# Mutations at the interface of a minibinder and RhiA

The target is protein RhiA from Propionispira, possibly a single domain of it: MYILNATLSNTDSPVYSLTCKNSSSCDWTFYMYQKLLQQSDDVFSLAWLVSPYKMAPNSEIRFEWTEEYCFVWYDAKMTMLQPGNTFFTGGYESCSVNNENFTTFDLLNGVPKFSVPTNKGEAGSFTIQGGKMIPNRDFATGIGMSEIGTIVQAAFINTPQKYNPKIMYYVAVSNNDLEKGTILEQTIPQSIQVTFGENIYKLTAVLKEDNTWEIN

The starting binder has 69 residues: GIELNIEMSEELADDPVVQDELRDFRRRLRRVNRRYRRRRRRGENTDAVFEEGQRLLRRFERRVERHLQ

This is the structural model for those sequences.
Amino acid sequence: MYILNATLSNTDSPVYSLTCKNSSSCDWTFYMYQKLLQQSDDVFSLAWLVSPYKMAPNSEIRFEWTEEYCFVWYDAKMTMLQPGNTFFTGGYESCSVNNENFTTFDLLNGVPKFSVPTNKGEAGSFTIQGGKMIPNRDFATGIGMSEIGTIVQAAFINTPQKYNPKIMYYVAVSNNDLEKGTILEQTIPQSIQVTFGENIYKLTAVLKEDNTWEIN
Amino acid sequence: GIELNIEMSEELADDPVVQDELRDFRRRLRRVNRRYRRRRRRGENTDAVFEEGQRLLRRFERRVERHLQ
């Protein structure tokens, strides 16, 4: 029996923003990253939203996003999954925690792809099943937000990954060139967690002259 | 943003032609959705972009229906 029910809706999803102000004495690259509430050491955060240049003292940048999740994959053979490296080759597939929370990542005729996501996964989570044709560690897979990867780990043959998307947002600075998709260290010294409360979608993060943060 | 809500029987979901059609539709819809989100951020009207999404959905449905005949 064939059943096909498909509809489109437009949701009034809030746009989140973080205005970052440099009130310190140095030029810094500003960026955001995410962590999961329970994130093991073999799971890595990526530089997610990154200022296009270093921000001078008394300048600012505004990051904007929507909470639209995706599955992501990256080539981890040419770009090894270790802090400091930057992913360049990859893809993504839209997902949702309620309707499209399960996918398989595999090679289809040699082409790395996600299967079309389904609702097969455990409610409230995302699952990526490693396929039978992928070599271990040749790819990184994980989740992203606003079509940009955020949290990844090495993919293994026939092995599932599960993500419980209790997202913690962070803002940080770097004195080095940094691009989105750069694999981050487990501890980032000049960072602070940014928490959007209920019905709060706009915050300001100030890096002060003493290199501490104030969130308004 | 534009959200796709789709339910299909396992028989259709396992059909390789349907899988290809669905991938093509989702890819095209993703491009439309990027324009939709940009217009929302700028405070611009989104009706025409949403209707473009609906045309893509109708196209997908017709192609699957034709395949099943």
């Amino acid at each position: 029996m064939y059943i096909l029910n498909a509809t489109l809706s437009n949701t009034d999803s809030p746009v989140y923003s973080l205005t970052c102000k440099n009130s310190s004495s140095c030029d810094w690259t500003f960026y955001m990253y995410q962590k999961l509430l329970q994130q093991s050491d073999d799971v890595f955060s990526l530089a997610w939203l990154v200022s296009p240049y270093k921000m001078a003292p008394n300048s600012e940048i505004r990051f904007e996003w929507t909470e639209e999740y995706c599955f992501v994959w990256y080539d981890a053979k040419m770009t090894m999954l270790q802090p400091g490296n930057t992913f360049f080759t990859g893809g993504y597939e839209s997902c949702s925690v309620n309707n499209e929370n399960f996918t398989t990542f595999d090679l289809l005729n040699g082409v790395p792809k996600f299967s079309v996501p389904t609702n097969k996964g455990e409610a409230g989570s995302f699952t990526i099943q490693g396929g039978k044709m992928i070599p271990n560690r040749d790819f990184a897979t994980g989740i992203g937000m606003s079509e940009i990867g955020t949290i990844v780990q090495a993919a293994f043959i026939n092995t599932p990954q599960k993500y419980n998307p209790k997202i913690m947002y962070y803002v940080a600075v770097s004195n080095n060139d940094l691009e989105k998709g750069t694999i981050l260290e487990q501890t980032i010294p000049q960072s602070i967690q940014v928490t959007f409360g209920e019905n709060i979608y706009k915050l300001t993060a100030v890096l002060k002259e003493d290199n501490t943060w104030e969130i308004n | 943003g534009i959200e796709l809500n789709i339910e299909m029987s396992e028989e259709l979901a396992d059909d390789p032609v349907v899988q290809d059609e669905l991938r093509d539709f989702r890819r095209r819809l993703r491009r439309v959705n990027r324009r939709y989100r940009r217009r929302r951020r700028r405070g611009e009207n989104t009706d025409a972009v949403f209707e473009e999404g609906q045309r893509l959905l109708r196209r997908f449905e017709r192609r699957v229906e034709r395949h099943l005949q």

The site centres on the target's N-terminal strand, which pairs with the binder's strand through backbone hydrogen bonds. Binder side chains cover the hydrophobic target residues Y2, L4, A6 and L8, while arginines on the second of the binder's three helices meet target D12, E68, E93, E100 and E147.

All structures and binding changes are computed predictions, not measurements. Each mutant is compared with the parent sequence, the best design up to that point.

## M8L/L12Y/Y36A

With M8L/L12Y/Y36A, the binder's hold is predicted to loosen. In the parent, strand residue M8 and first-helix L12 cover target L4, and second-helix Y36 hydrogen-bonds to target N10. Alanine cannot make that bond and tyrosine may crowd position 12, but the mutant has no reliable model to confirm either effect.

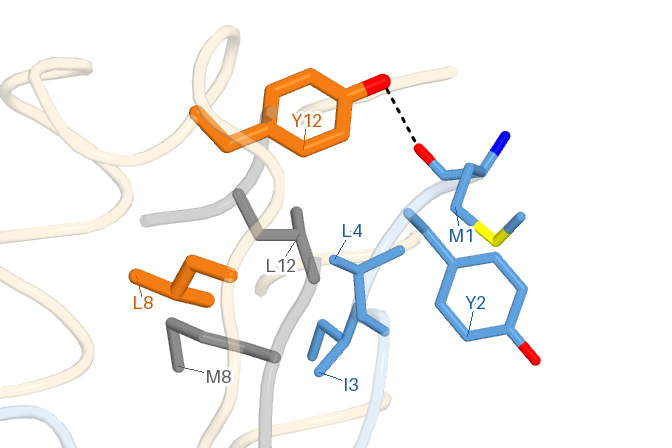
L12Y and M8L beside target Y2 and L4, with old side chains gray, new ones orange and target residues blue. Dashes in these pictures mark polar contacts in a single prediction; the discussion ignores those that don't recur across predictions.

## E3P/I6L

The E3P/I6L mutant is expected to bind more weakly than its parent. Binder E3 pairs with the backbone of target S9, and I6 touches target L4 and A6. The new placement is uncertain, but proline lacks an amide hydrogen and plausibly disrupts strand pairing.

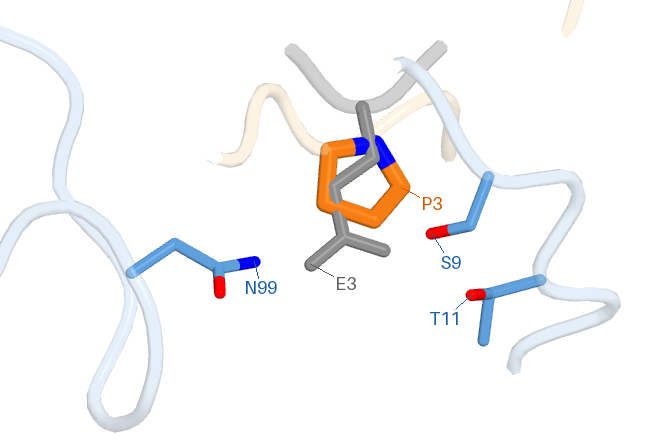
E3P beside target S9, T11 and N99.

## R40E/E51A

Predicted binding after R40E/E51A is better, and this mutant becomes the parent sequence. Second-helix position 40 trades a salt bridge with target D12 for a like-charge approach, while third-helix position 51 makes no steady contact. Neither explains the gain. It may reflect new contacts along the binder's strand, with target E100, T118 and N119.

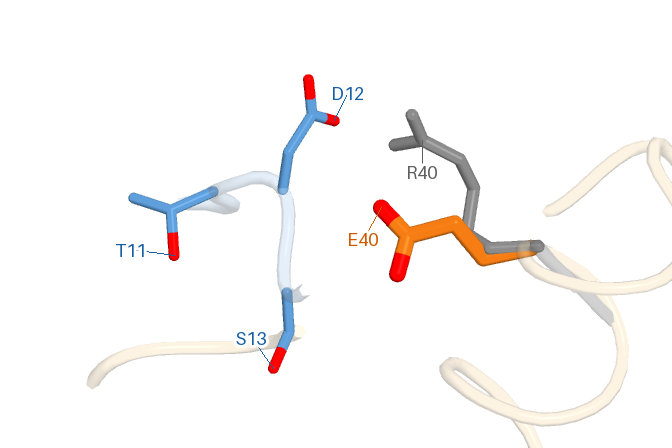
R40E near target D12, with the old binder laid onto the new pose.

## E11H/R23N/E40R

With E11H/R23N/E40R, the modelled hold loosens greatly, leaving no dependable pose. Binder E11 rests against target Y2, and R23 lies along target K113 and V116 while bonding to the F114 backbone. Asparagine may be too short to do the same, and E40R reverses part of the previous change.

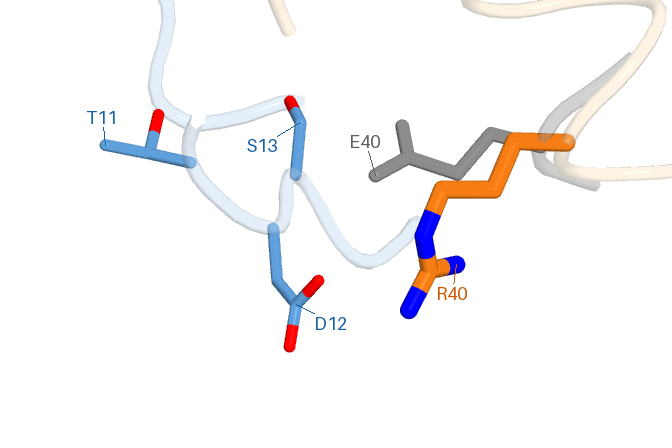
E40R near target D12, with the mutant laid onto the parent's pose.

## E7L/E40N

The E7L/E40N mutant is predicted to bind more weakly. Binder L7 keeps the backbone pairing with target N5 but loses glutamate's side-chain hydrogen bond to it. Binder N40 removes the like charge near target D12 and bonds to the target S13 backbone. These gains apparently fail to offset the losses, which include bonds to target V116, N119 and K120.

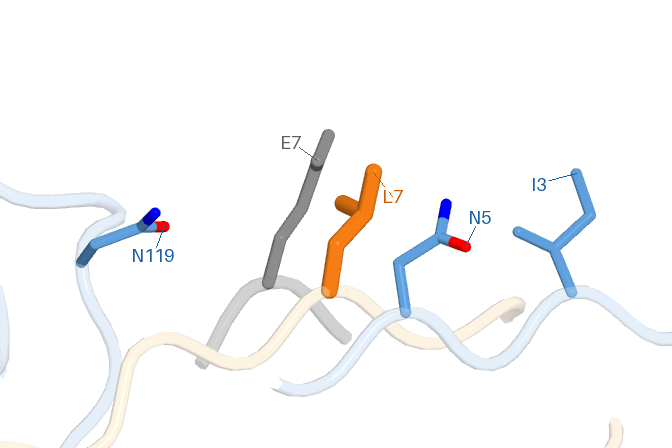
E7L beside target I3, N5 and N119.

## E3D/L12Q/E40Q

Computed binding after E3D/L12Q/E40Q is far worse. The shorter D3 no longer reaches target S96 or N99, and the strand loses contacts with target T118 and N119. Both glutamines gain hydrogen bonds, but Q12 puts a polar amide against target Y2 and L4, which may be costly.

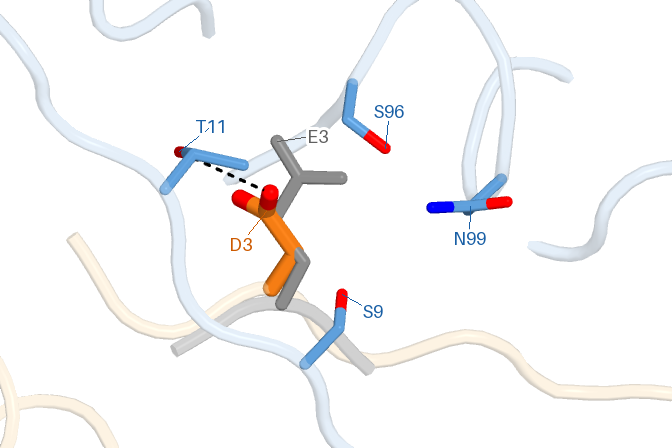
E3D beside target S9, T11, S96 and N99.

## E3M/R30K/Q54R

Given E3M/R30K/Q54R, the hold is expected to loosen sharply. The mutant cannot be placed reliably. Methionine cannot reproduce E3's side-chain hydrogen bonds to target T11 and N99, and R54 brings charge to a third-helix position touching target L8. Binder R30 only grazes target E147, so its replacement may matter less.

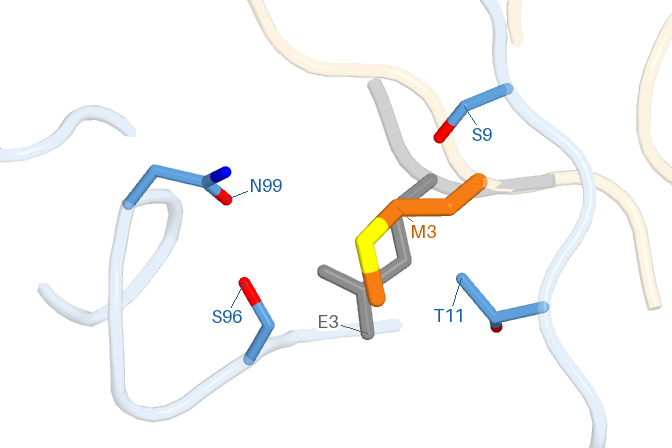
E3M beside target S9, T11, S96 and N99.

## E3K/I6F/R37S

The E3K/I6F/R37S mutant shows weaker predicted binding. Binder K3 retains only backbone pairing, and second-helix S37 gives up the salt bridge to target E68. The bulky F6 reaches target A6 and E100 but loses the backbone bond to target N119. Any of these losses could contribute.

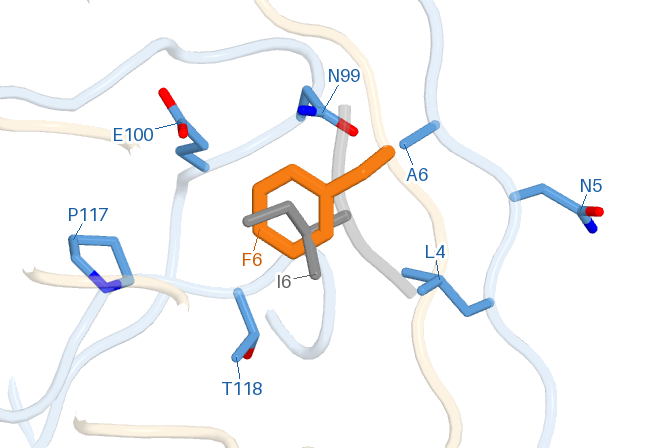
I6F among target A6, N99, E100 and T118.

## L12R/R26M/Q54A

Modelled binding after L12R/R26M/Q54A is far worse, with no trustworthy complex. Second-helix R26 bridges target E93 and E100 and hydrogen-bonds to target S94, a role methionine cannot fill. The other mutations probably put charge against target Y2 and L4 and reduce the cover over target L8.

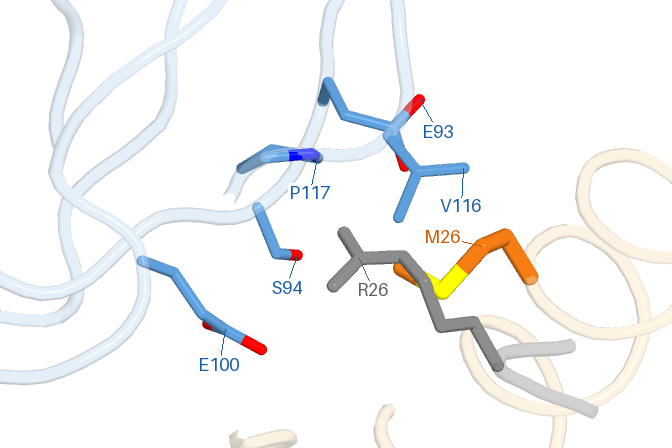
R26M beside target E93, S94 and E100.

## S9T/F25H/G53V

With S9T/F25H/G53V, the predicted hold loosens greatly. Binder S9, in the loop after the strand, bonds to target I3 through both backbone and hydroxyl, while F25 and G53 lie at the fringe of target L8. Added branching or a polar histidine could disturb this fit, although the new geometry is unresolved.

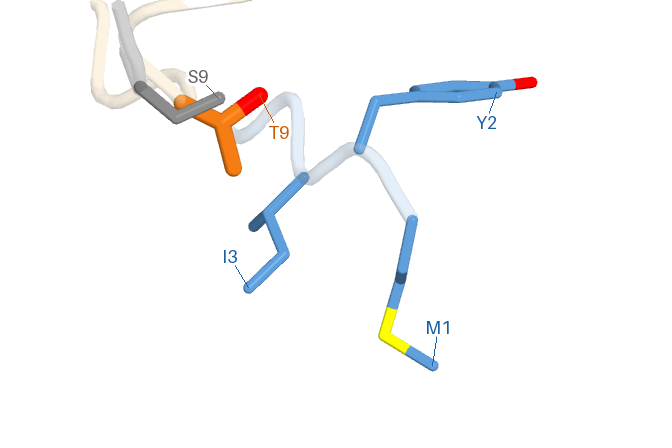
S9T beside target M1, Y2 and I3.

## E7L/F50L/V64F

The E7L/F50L/V64F mutant is expected to bind far more weakly and has no well-defined pose. On the third helix, F50 covers target L8 and S9, and V64 meets target L4. Since E7L preserved strand pairing earlier, resizing these helix residues may account for the added damage.

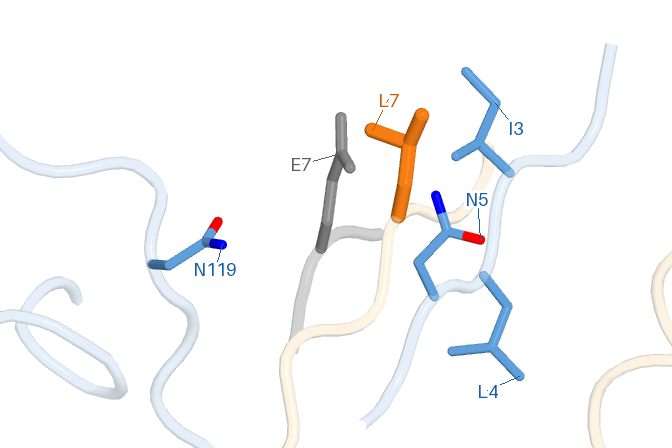
E7L near target I3 and N5, with the mutant laid onto the parent's pose.

## S9Y/L57I

Predicted binding after S9Y/L57I is far worse. Tyrosine probably cannot fit where serine bonds to target I3, and isoleucine reshapes a third-helix side chain lying across target A6, T7 and L8. No reliable structure distinguishes these explanations.

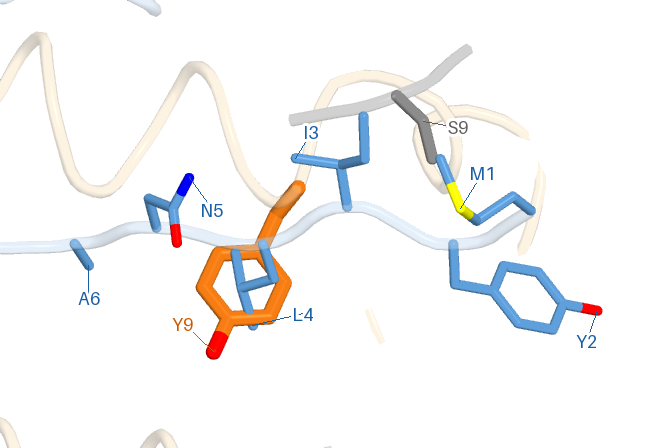
S9Y near target Y2 and I3, with the mutant laid onto the parent's pose.

## E3N/E10F/V64P

Once E3N/E10F/V64P is present, the computed hold loosens sharply and the placement becomes uncertain. N3 shortens a hydrogen-bonding side chain, and F10 cannot keep the first helix's salt bridge to target K120. Proline may also distort the third helix where it meets target L4.

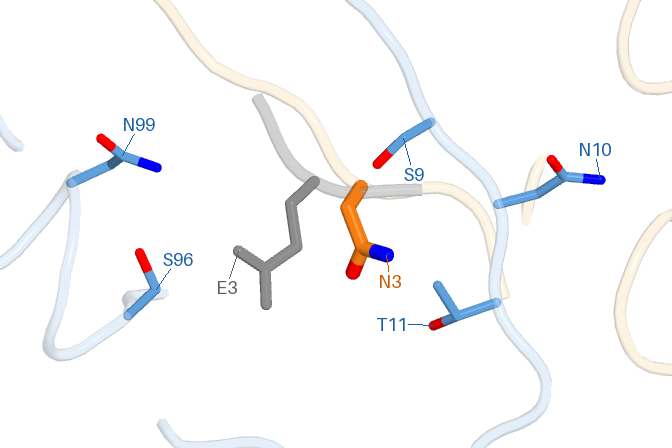
E3N beside target S9, T11, S96 and N99.

## M8F/Q19K/R23N

The M8F/Q19K/R23N mutant is predicted to bind far more weakly, without a settled pose. Second-helix Q19 and R23 bond to the backbone of target V116 and F114, respectively. Their replacements may break those bonds, while phenylalanine may crowd the contact with target L4.

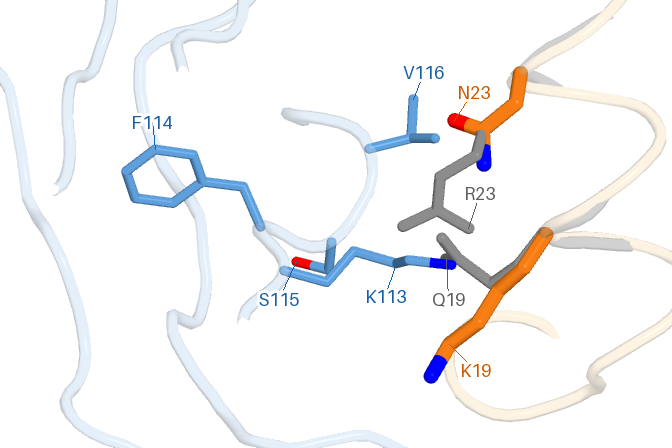
R23N and Q19K near target K113 to V116, with the mutant laid onto the parent's pose.

## I6T/A13E/E65R

Computed binding after I6T/A13E/E65R is better, and all three mutations pass into the parent sequence. Binder T6 keeps the backbone bond to target N119 but loses packing against target T118, and position 65 still makes no steady contact. First-helix E13 takes over from E10 as the partner of target K120, so a better-placed salt bridge may explain the gain.

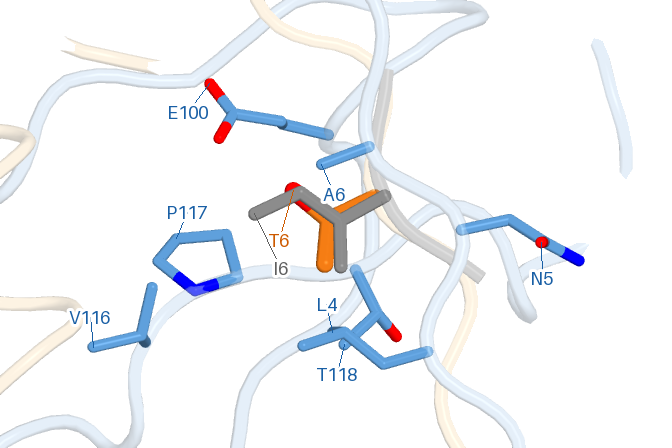
I6T among target L4, A6, E100 and T118.

## T6L/R58Q/E61L

With T6L/R58Q/E61L, the hold is predicted to tighten greatly, and this mutant becomes the parent. Binder L6 restores packing against target T118, suggesting that proline was the liability in E3P/I6L. On the third helix, Q58 makes no steady contact, while L61 replaces a marginally engaged glutamate and meets target L4 as binder M8 withdraws. Better hydrophobic cover is a plausible cause, although no mutation is tested alone.

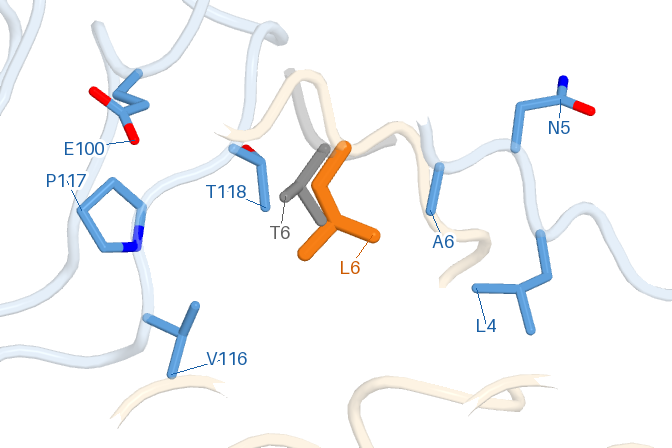
T6L among target L4, A6, E100 and T118.

## E13A/E21L/N45S

The E13A/E21L/N45S mutant is expected to bind far more weakly. A13 loses the salt bridge to target K120, which returns to binder E10, and binder R37 loses its bridge to target E147. The result fits a preference for glutamate at 13, though positions 21 and 45, which lack steady target contacts, could act indirectly.

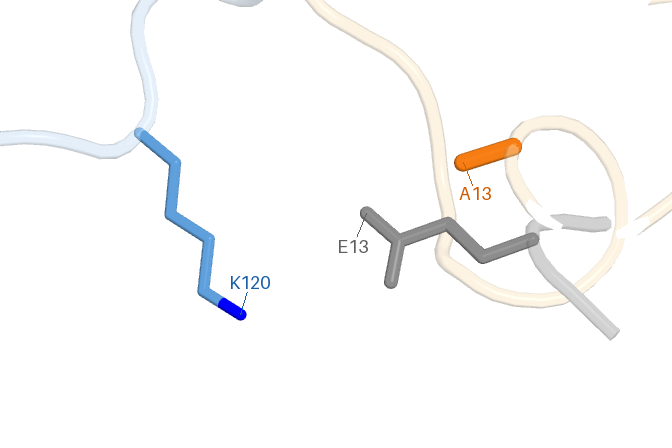
E13A beside target K120.

## The resulting design

The best design carries I6L/A13E/R40E/E51A/R58Q/E61L/E65R and is predicted to bind far better than the start, with a confidently modelled interface.

Its sequence is: GIELNLEMSEELEDDPVVQDELRDFRRRLRRVNRRYRRRERRGENTDAVFAEGQRLLQRFLRRVRRHLQ

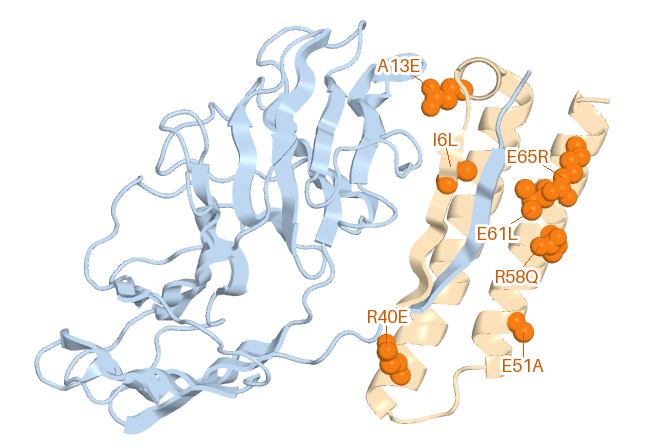
The final complex, with the target pale blue, the binder pale orange and side chains that differ from the start as orange spheres.

## What RhiA asks of a binder

The predictions favor a strand and adjoining loop that pair with the target through binder positions 1, 3, 5, 7 and 9, with E3, N5, E7 and the small S9 adding side-chain hydrogen bonds. Hydrophobic residues flank this pairing: binder L12, L61 and V64 meet target L4, binder F50 and L57 cover target L8, and binder L6 touches target T118.

Around this core, the models favor arginines at binder positions 26 and 37 facing target glutamates, and glutamate at 13 facing target K120. Binder E40 is retained, although its contacts do not explain why.

Because the mutations come in groups, individual preferences remain inferences. The predictions argue against proline in the strand or third helix, larger residues at 9, polar or charged residues at 12, and replacements that remove the hydrogen bonds of E3 or the salt bridges of E13, R26 and R37.